Target, human SET domain-containing protein 9 (SETD9): MPGRLLRGLWQRWRRYKYRFVPWIALNLSHNPRTLRYVPEESKDKVISDEDVLGTLLKVFQALFLNDFNKQSEILSMLPESVKSKYQDLLAVEHQGVKLLENRHQQQSTFKPEEILYKTLGFSVAQATSSLISAGKGVFVTKGLVPKGAVVSMYPGTVYQKYEPIFFQSIGNPFIFRCLDGVLIDGNDKGISKVVYRSCNGRDRLGPLKMSDSTWLTSEIHNPLAVGQYVNNCSNDRAANVCYQEFDVPAVFPIELKQYLPNIAYSYDKQSPLRCVVLVALRDINQGEELFSNYYTIVS

Starting design, an 85-residue minibinder: KVRITIEGSGDDFKAMQKHQQIFDRAFQIAESLGGEIFIEIRWSGKTFTLKITVEGLSEEDAERFAEQIRKIAEQLGVKVEVTIE

The two are predicted to dock like this:
């Protein structure tokens, strides 16, 4: 009896210690947000990977086209197979520059949140949470979020299940743990911010960014990338979103990777990039705050 | 172009905390001077190595930055190597 109990506890500890030792050692306070956790019995996927991909491509394509005059330099450095997708737009953009010089066309780019609304029929943003002492939350600011919609993305640096994160984990309530032990550090401050930017700089191809770093700033280019501020549900606040894991497929358009709010800590082409989306569990009205159905492990 | 490199290592939790204080200070100074800061952390068993890189400073600002970092490291009792190139 004692050997079975001790062995079970020791195996549980070994499973988590490389990921959570700093949490346990440094988070001695009662902080219920020190770790996000997906229960093993919960379903990973509410919608198909194809539906997630389709939504992300639709939004990212719209964001890219909204700012197309700035994207043509990036396209000029890419293979013809990529440039051919935009041949007509490149011709119009060249003509548009001539028309602007002749004052025949006045066009302003839309803000990213307006593009989100035009594309999905709703918009989200962070603001002060309706929960006392929770700090920031995420709200539906325009439109109606239908059940099963991708509402947000959890930003941050992605660590494989055996990669140590000790510095990044000290006093960090924004670490998300995937079911297979992959971690995402969604902290937009301090060492976590600099680690993300360092990885973004490492993977950069000239002017082309392989991830979005603007979620770390006050001017976010991907308006979905606010998921680290979605609060957990409670007895008084029923969940209206869940987390769903998604691996970026190899065929993901290279010119759209600049909007992915995730980057792998290690440069390892053997593993796909993990992303996490938030999916609506029901229709969510304008003005409602988002609350997740996943639990944080209290250390 | 001027690049500052700060390198340190350690093998216990106190060393980690002290190196985090060096990073926090380096981050504050670099931002105040308009520099761009990068970090790489590597592990071999329980030993970590920390490499902080700052770019975009003038030679004068870089020398002042390096002096401030060496002073903070001395006050914390940690050994760091600060180079300018």
């Amino acid at each position: 009896m004692p050997g079975r109990l001790l062995r079970g506890l020791w195996q549980r500890w070994r499973r988590y210690k490389y990921r959570f030792v700093p949490w346990i050692a440094l988070n001695l306070s009662h902080n219920p947000r020190t770790l996000r956790y997906v229960p093993e019995e919960s379903k990973d996927k509410v919608i198909s990977d194809e539906d997630v991909l389709g939504t992300l491509l639709k939004v990212f394509q719209a964001l890219f086209l909204n700012d197309f005059n700035k994207q043509s330099e990036i396209l000029s450095m890419l293979p013809e197979s990529v440039k051919s997708k935009y041949q007509d737009l490149l011709a119009v953009e060249h003509q548009g520059v001539k028309l602007l010089e002749n004052r025949h066309q006045q066009q302003s780019t839309f803000k990213p949140e307006e593009i989100l609304y035009k594309t999905l029929g709703f918009s989200v943003a962070q603001a002060t949470s309706s929960l006392i002492s929770a700090g920031k939350g995420v709200f539906v600011t325009k439109g109606l979020v239908p059940k099963g919609a991708v509402v947000s993305m959890y930003p941050g640096t992605v660590y494989q299940k055996y990669e140590p994160i000790f510095f990044q984990s000290i006093g960090n309530p924004f670490i998300f743990r995937c079911l297979d032990g992959v971690l995402i550090d969604g902290n937009d401050k301090g060492i976590s911010k600099v680690v993300y930017r360092s990885c973004n700089g490492r993977d950069r191809l000239g002017p082309l960014k392989m991830s979005d770093s603007t979620w770390l700033t006050s001017e976010i280019h991907n308006p979905l990338a606010v998921g680290q501020y979605v609060n957990n549900c409670s007895n008084d606040r029923a969940a209206n979103v869940c987390y769903q894991e998604f691996d970026v497929p190899a065929v993901f358009p290279i010119e759209l990777k600049q909007y992915l709010p995730n980057i792998a800590y290690s440069y390892d082409k053997q593993s796909p990039l993990r992303c996490v989306v938030l999916v609506a569990l029901r229709d969510i009205n304008q003005g409602e705050e988002l609350f997740s159905n996943y639990y944080t492990i209290v250390s | 172009k001027v690049r500052i490199t700060i390198e340190g290592s350690g093998d216990d939790f106190k060393a980690m905390q002290k190196h985090q204080q060096i990073f926090d200070r380096a981050f504050q100074i670099a931002e105040s001077l308009g520099g761009e800061i990068f970090i790489e952390i590597r592990w071999s068993g329980k030993t970590f190595t920390l490499k902080i890189t700052v770019e975009g400073l003038s030679e004068e600002d870089a020398e002042r930055f390096a002096e401030q970092i060496r002073k903070i490291a001395e006050q914390l009792g940690v050994k760091v190597e600060v180079t300018i190139e």

The site on SETD9 included Phe166 and Phe167 in one helical segment, Ile191, Val194, Val195, Arg197 and Ser198 in another, and the loop residues Pro164, Ile170, Gly190 and Tyr265. The binder faced it mainly with its first helix and second strand. All structures and changes in binding described here were computational predictions, and none was checked by measurement. Each mutant was built on and compared with the working design, the best one up to that point.

H19F replaced His19, which lay in the binder's first helix against target Phe167. The mutant probably ranked lower, and the swap was not kept. Phe19 also met Phe167, and binder Phe13 and Gln17 gained contacts near the target's N-terminus, but binder Phe38 left target Ser198. The larger ring may have shifted the binder slightly.

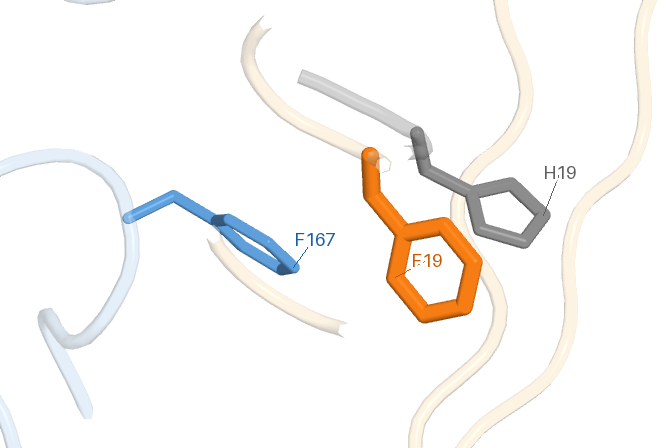
H19F beside target Phe167, with the old side chain in gray, the new one in orange and target residues in blue. In every panel, a dashed line is a polar contact in that particular model; some don't hold up in repeat predictions, and the text doesn't count them.

H19V put a small, branched side chain in place of the same histidine next to target Phe167. The modelled interaction was about as strong as before, so the starting design stayed. Val19 kept the contact, and binder Phe13 and Gln17 made the same gains, while Met16 lost target Phe167 and Trp43 lost target Phe166. These changes may have cancelled out.

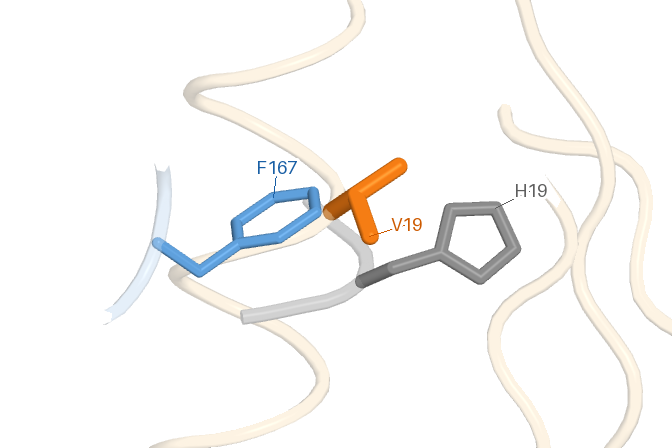
H19V beside target Phe167.

I41N altered the binder's second strand, where Ile41 rested on target Phe167 and made a backbone hydrogen bond to target Tyr265. The swap was predicted to destabilize the complex greatly and was dropped. No reliable pose emerged. A polar amide was probably a poor substitute for a hydrocarbon side chain beside an aromatic ring, and asparagine also favors strands less than isoleucine does.

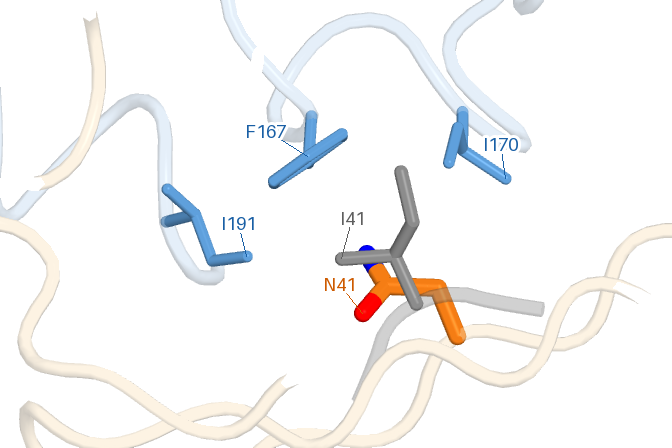
I41N with target Phe167, Ile170 and Ile191, the old binder laid onto the new pose.

H19I exchanged binder His19, with its contact to target Phe167, for isoleucine. This mutant ranked far higher and became the working design. Ile19 itself only grazed Phe167. Binder Phe23 gained that ring and lost target Val194, Phe27 reached target Ile191, and Ile41 lost its Phe167 contact. Isoleucine may have seated the helix in a way that the smaller valine and bulkier phenylalanine could not, though its own contact did not explain so large a gain.

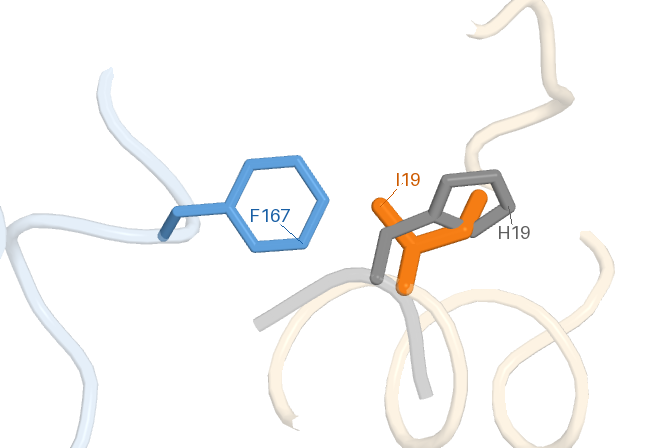
H19I beside target Phe167.

M16F+F38V changed binder Met16, which lay against target Phe166 and Phe167, and Phe38, which covered target Ser198 from the second strand. The modelled interaction became much weaker, and neither swap was kept. The binder could not be placed with confidence. A rigid ring at 16 may have crowded the target's phenylalanines, or valine at 38 may have covered too little surface.

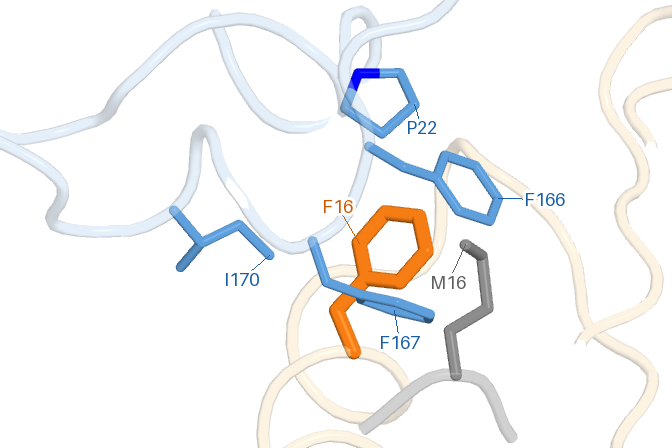
M16F with target Pro22, Phe166, Phe167 and Ile170.

In F23M+I39F, the outgoing Phe23 had touched target Phe167 and Ile191. Binder Ile39 had sat among target Ile191, Val194 and Val195, with a backbone hydrogen bond to Ser198. The pair ranked far lower and was set aside. There was no dependable pose to inspect. Phenylalanine may have been too bulky where the strand met the target helix, but the methionine could also have contributed.

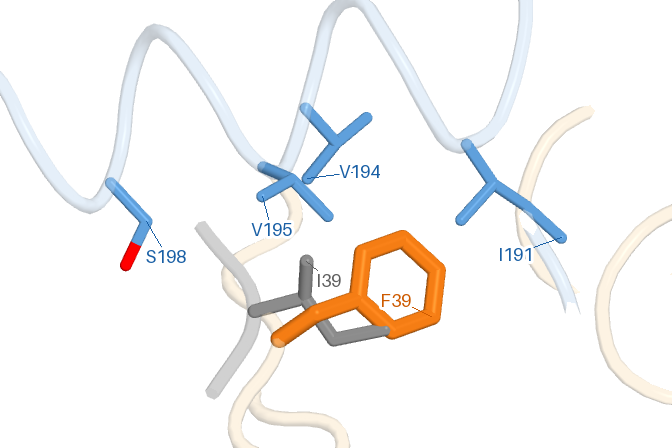
I39F with target Ile191, Val194, Val195 and Ser198.

F38K+I41L changed the second strand at Phe38, which lay on target Ser198, and at Ile41, whose backbone bonded to target Tyr265. Strong destabilization was predicted, and the working design stood. The pose was uncertain. Possible causes were the trade of a ring for a charge at 38 and the loss of strand-favoring beta branching at 41.

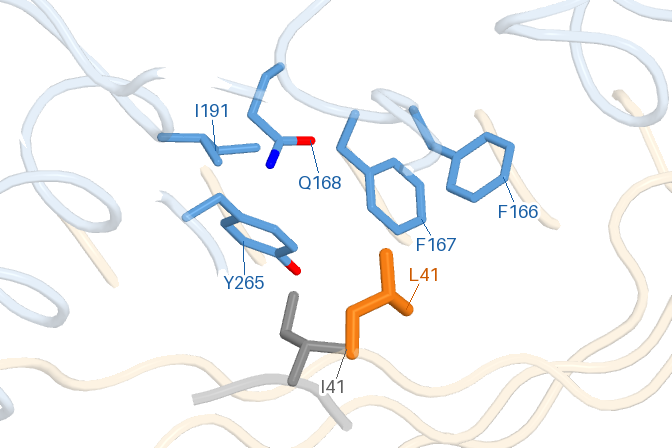
I41L with target Phe166, Phe167, Gln168, Ile191 and Tyr265.

I41M changed only binder Ile41, the backbone partner of target Tyr265. It ranked far lower and was not carried forward. The binder again had no well-defined placement. Since methionine is also hydrophobic, the result suggested that this position depended on isoleucine's shape, perhaps to hold the strand in line.

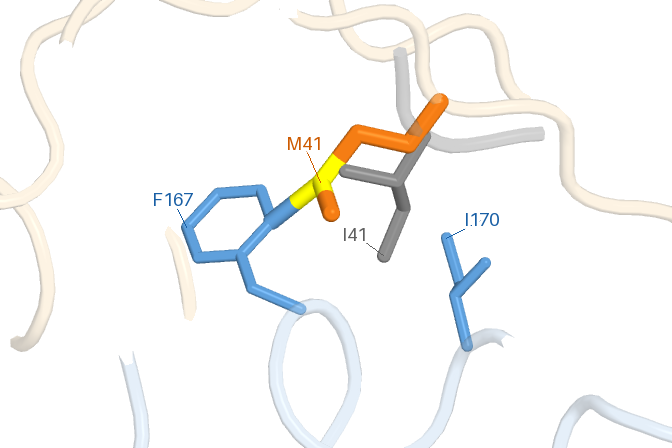
I41M with target Phe167 and Ile170, the old binder laid onto the new pose.

Q17L+F23I+F38Y combined swaps in the helix and the strand. Binder Gln17 had no steady target contact, Phe23 touched target Phe167 and Ile191, and Phe38 touched target Ser198. Together the swaps were predicted to stabilize the complex, and all three entered the working design. Leu17 brushed target Ile170, while Ile23 and Tyr38 kept their predecessors' partners. Binder Ile19 and Gln20 now pressed against target Phe167, and Ile37 gained a backbone hydrogen bond to target Arg197. A smaller residue at 23 may have let the helix settle closer, although no single swap could be credited.

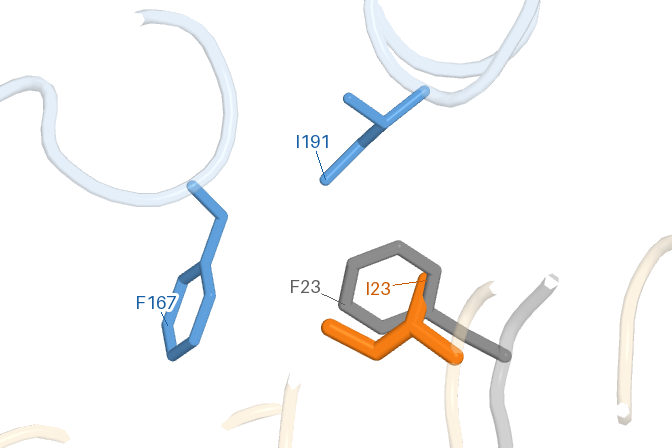
F23I with target Phe167 and Ile191.

F48I replaced Phe48, which reached target Phe167 from the binder's third strand. The ranking was essentially unchanged, and Phe48 stayed. Ile48 still met Phe167. Binder Gly10 and Asp11 gained backbone hydrogen bonds to target Tyr18, and Asp11 formed a salt bridge with target Arg14, while Ile37 lost its bond to target Arg197. Position 48 apparently did not require a ring.

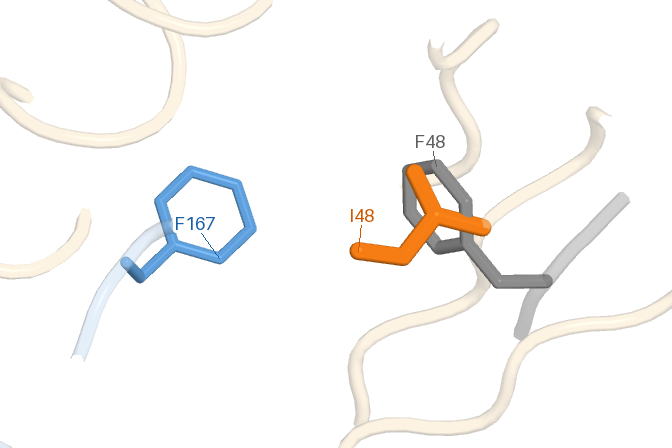
F48I beside target Phe167.

I23F+Y38L restored phenylalanine in place of binder Ile23, a neighbor of target Phe167 and Ile191, and put leucine where Tyr38 met target Ser198. The modelled interaction weakened sharply, and the pair was dropped. Phe23 lay against target Gly190, Ile191 and Val194, away from Phe167, and Leu38 only skimmed Val194 and Ser198. Binder Phe13 and Leu17 gained packing, but Gln20 lost target Phe167, Phe27 lost target Ile191, and Ile37 lost its bond to target Arg197. Extra bulk at 23, less cover at 38, or both may have loosened the fit.

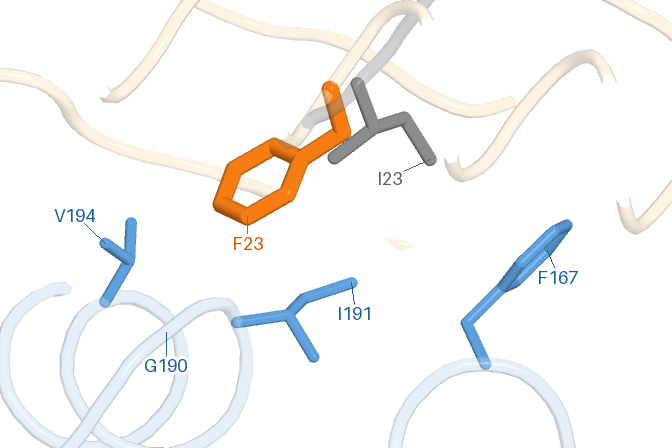
I23F with target Phe167, Gly190, Ile191 and Val194.

F27M replaced the ring in the binder's helix that covered target Gly190, Ile191 and Val194. Predicted stability was about level, so the working design was retained. Met27 covered the same patch, which suggested that a flexible hydrophobic chain could serve there. Elsewhere, new contacts with target Trp23 and Phe166 came with losses at Phe167, Val195 and Arg197.

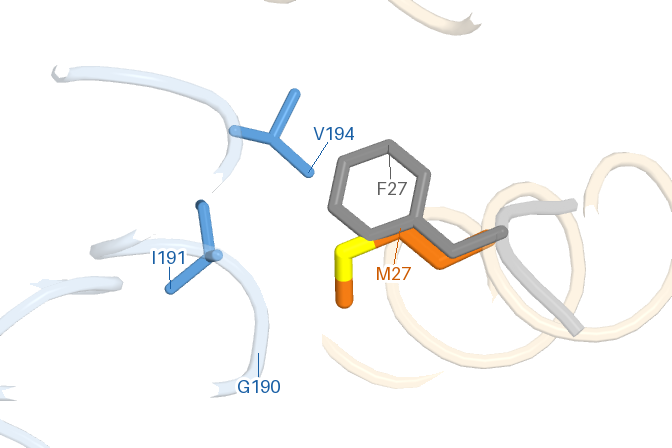
F27M with target Gly190, Ile191 and Val194.

L17Q+I23F+Y38E changed binder Leu17, in light contact with target Ile170; Ile23, against target Phe167 and Ile191; and Tyr38, on target Ser198. The mutant ranked far lower and was discarded. It gave no trustworthy pose, although it differed from the earlier H19I working design only in having glutamate for phenylalanine at 38. That comparison pointed to Glu38, whose charge may have been costly to bury or repelled by nearby binder Glu36.

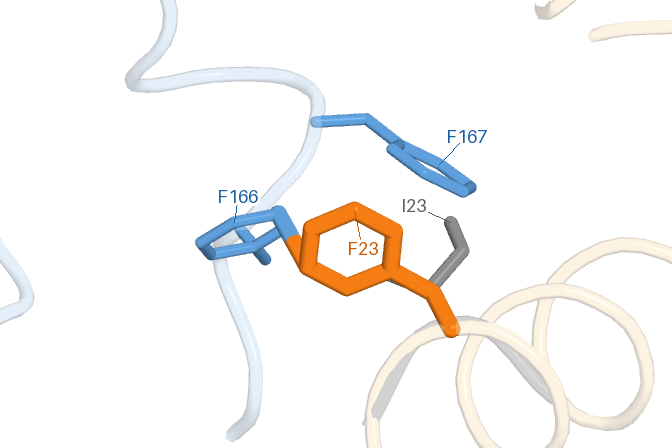
I23F with target Phe166 and Phe167, the old binder laid onto the new pose.

Q20R+F27I altered the binder's helix at Gln20, which touched target Phe167 and Ile170, and at Phe27, which lay over target Gly190, Ile191 and Val194. The modelled interaction got stronger, and both swaps were kept. Arg20 hydrogen-bonded to the backbone of target Phe167 and Ile170 and lay against Ile170, while Ile27 held the same patch as before. Binder Ile37 lost its bond to target Arg197, and Ile39 lost target Ile191 and Val195. Arginine's reach and ability to donate hydrogen bonds may have outweighed those losses, but neither swap was tested alone.

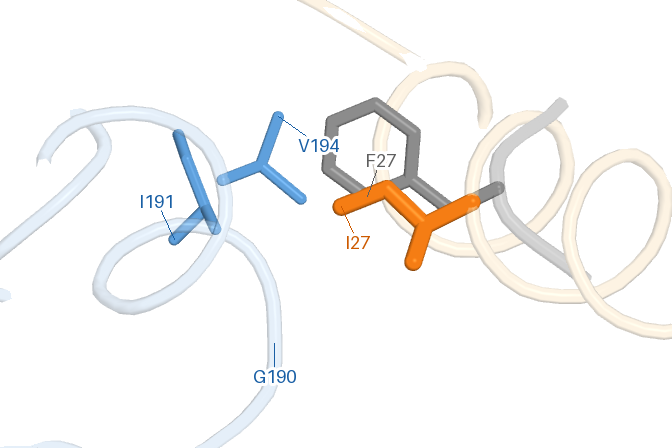
F27I with target Gly190, Ile191 and Val194.

The best design overall carried Q17L+H19I+Q20R+F23I+F27I+F38Y, ranked far higher than the start and had a confidently predicted interface: KVRITIEGSGDDFKAMLKIRQIIDRAIQIAESLGGEIYIEIRWSGKTFTLKITVEGLSEEDAERFAEQIRKIAEQLGVKVEVTIE

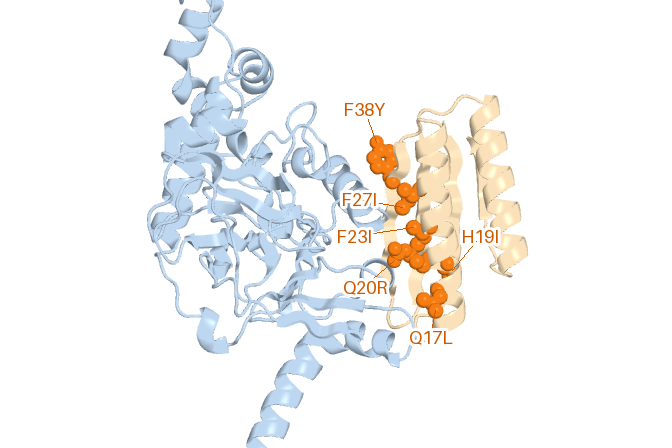
The final complex, with the target in pale blue, the binder in pale orange and the side chains that differ from the start as orange spheres.

The predictions favored a binder that surrounded target Phe167 with hydrophobic side chains, here Met16, Ile19, Ile23, Ile41 and Phe48, and covered target Gly190, Ile191 and Val194 from position 27. Isoleucine was the best residue tried at 19, whereas 27 and 48 accepted either aromatic or aliphatic side chains. Ile23, Tyr38 and an Arg20 able to reach the target backbone were each favored as part of a combination. Along the second strand, Glu36 paired with target Arg197, Ile37 and Ile39 met target Val194, and Trp43 met target Pro164, while Ile39 and Ile41 made backbone hydrogen bonds to target Ser198 and Tyr265, respectively.

The clearest things to avoid, by these predictions, were replacing binder Ile41 and putting glutamate at 38. Every mutant without a ring at 38 ranked far lower, as did those with phenylalanine at 16 or 39, though accompanying swaps left most of those causes uncertain.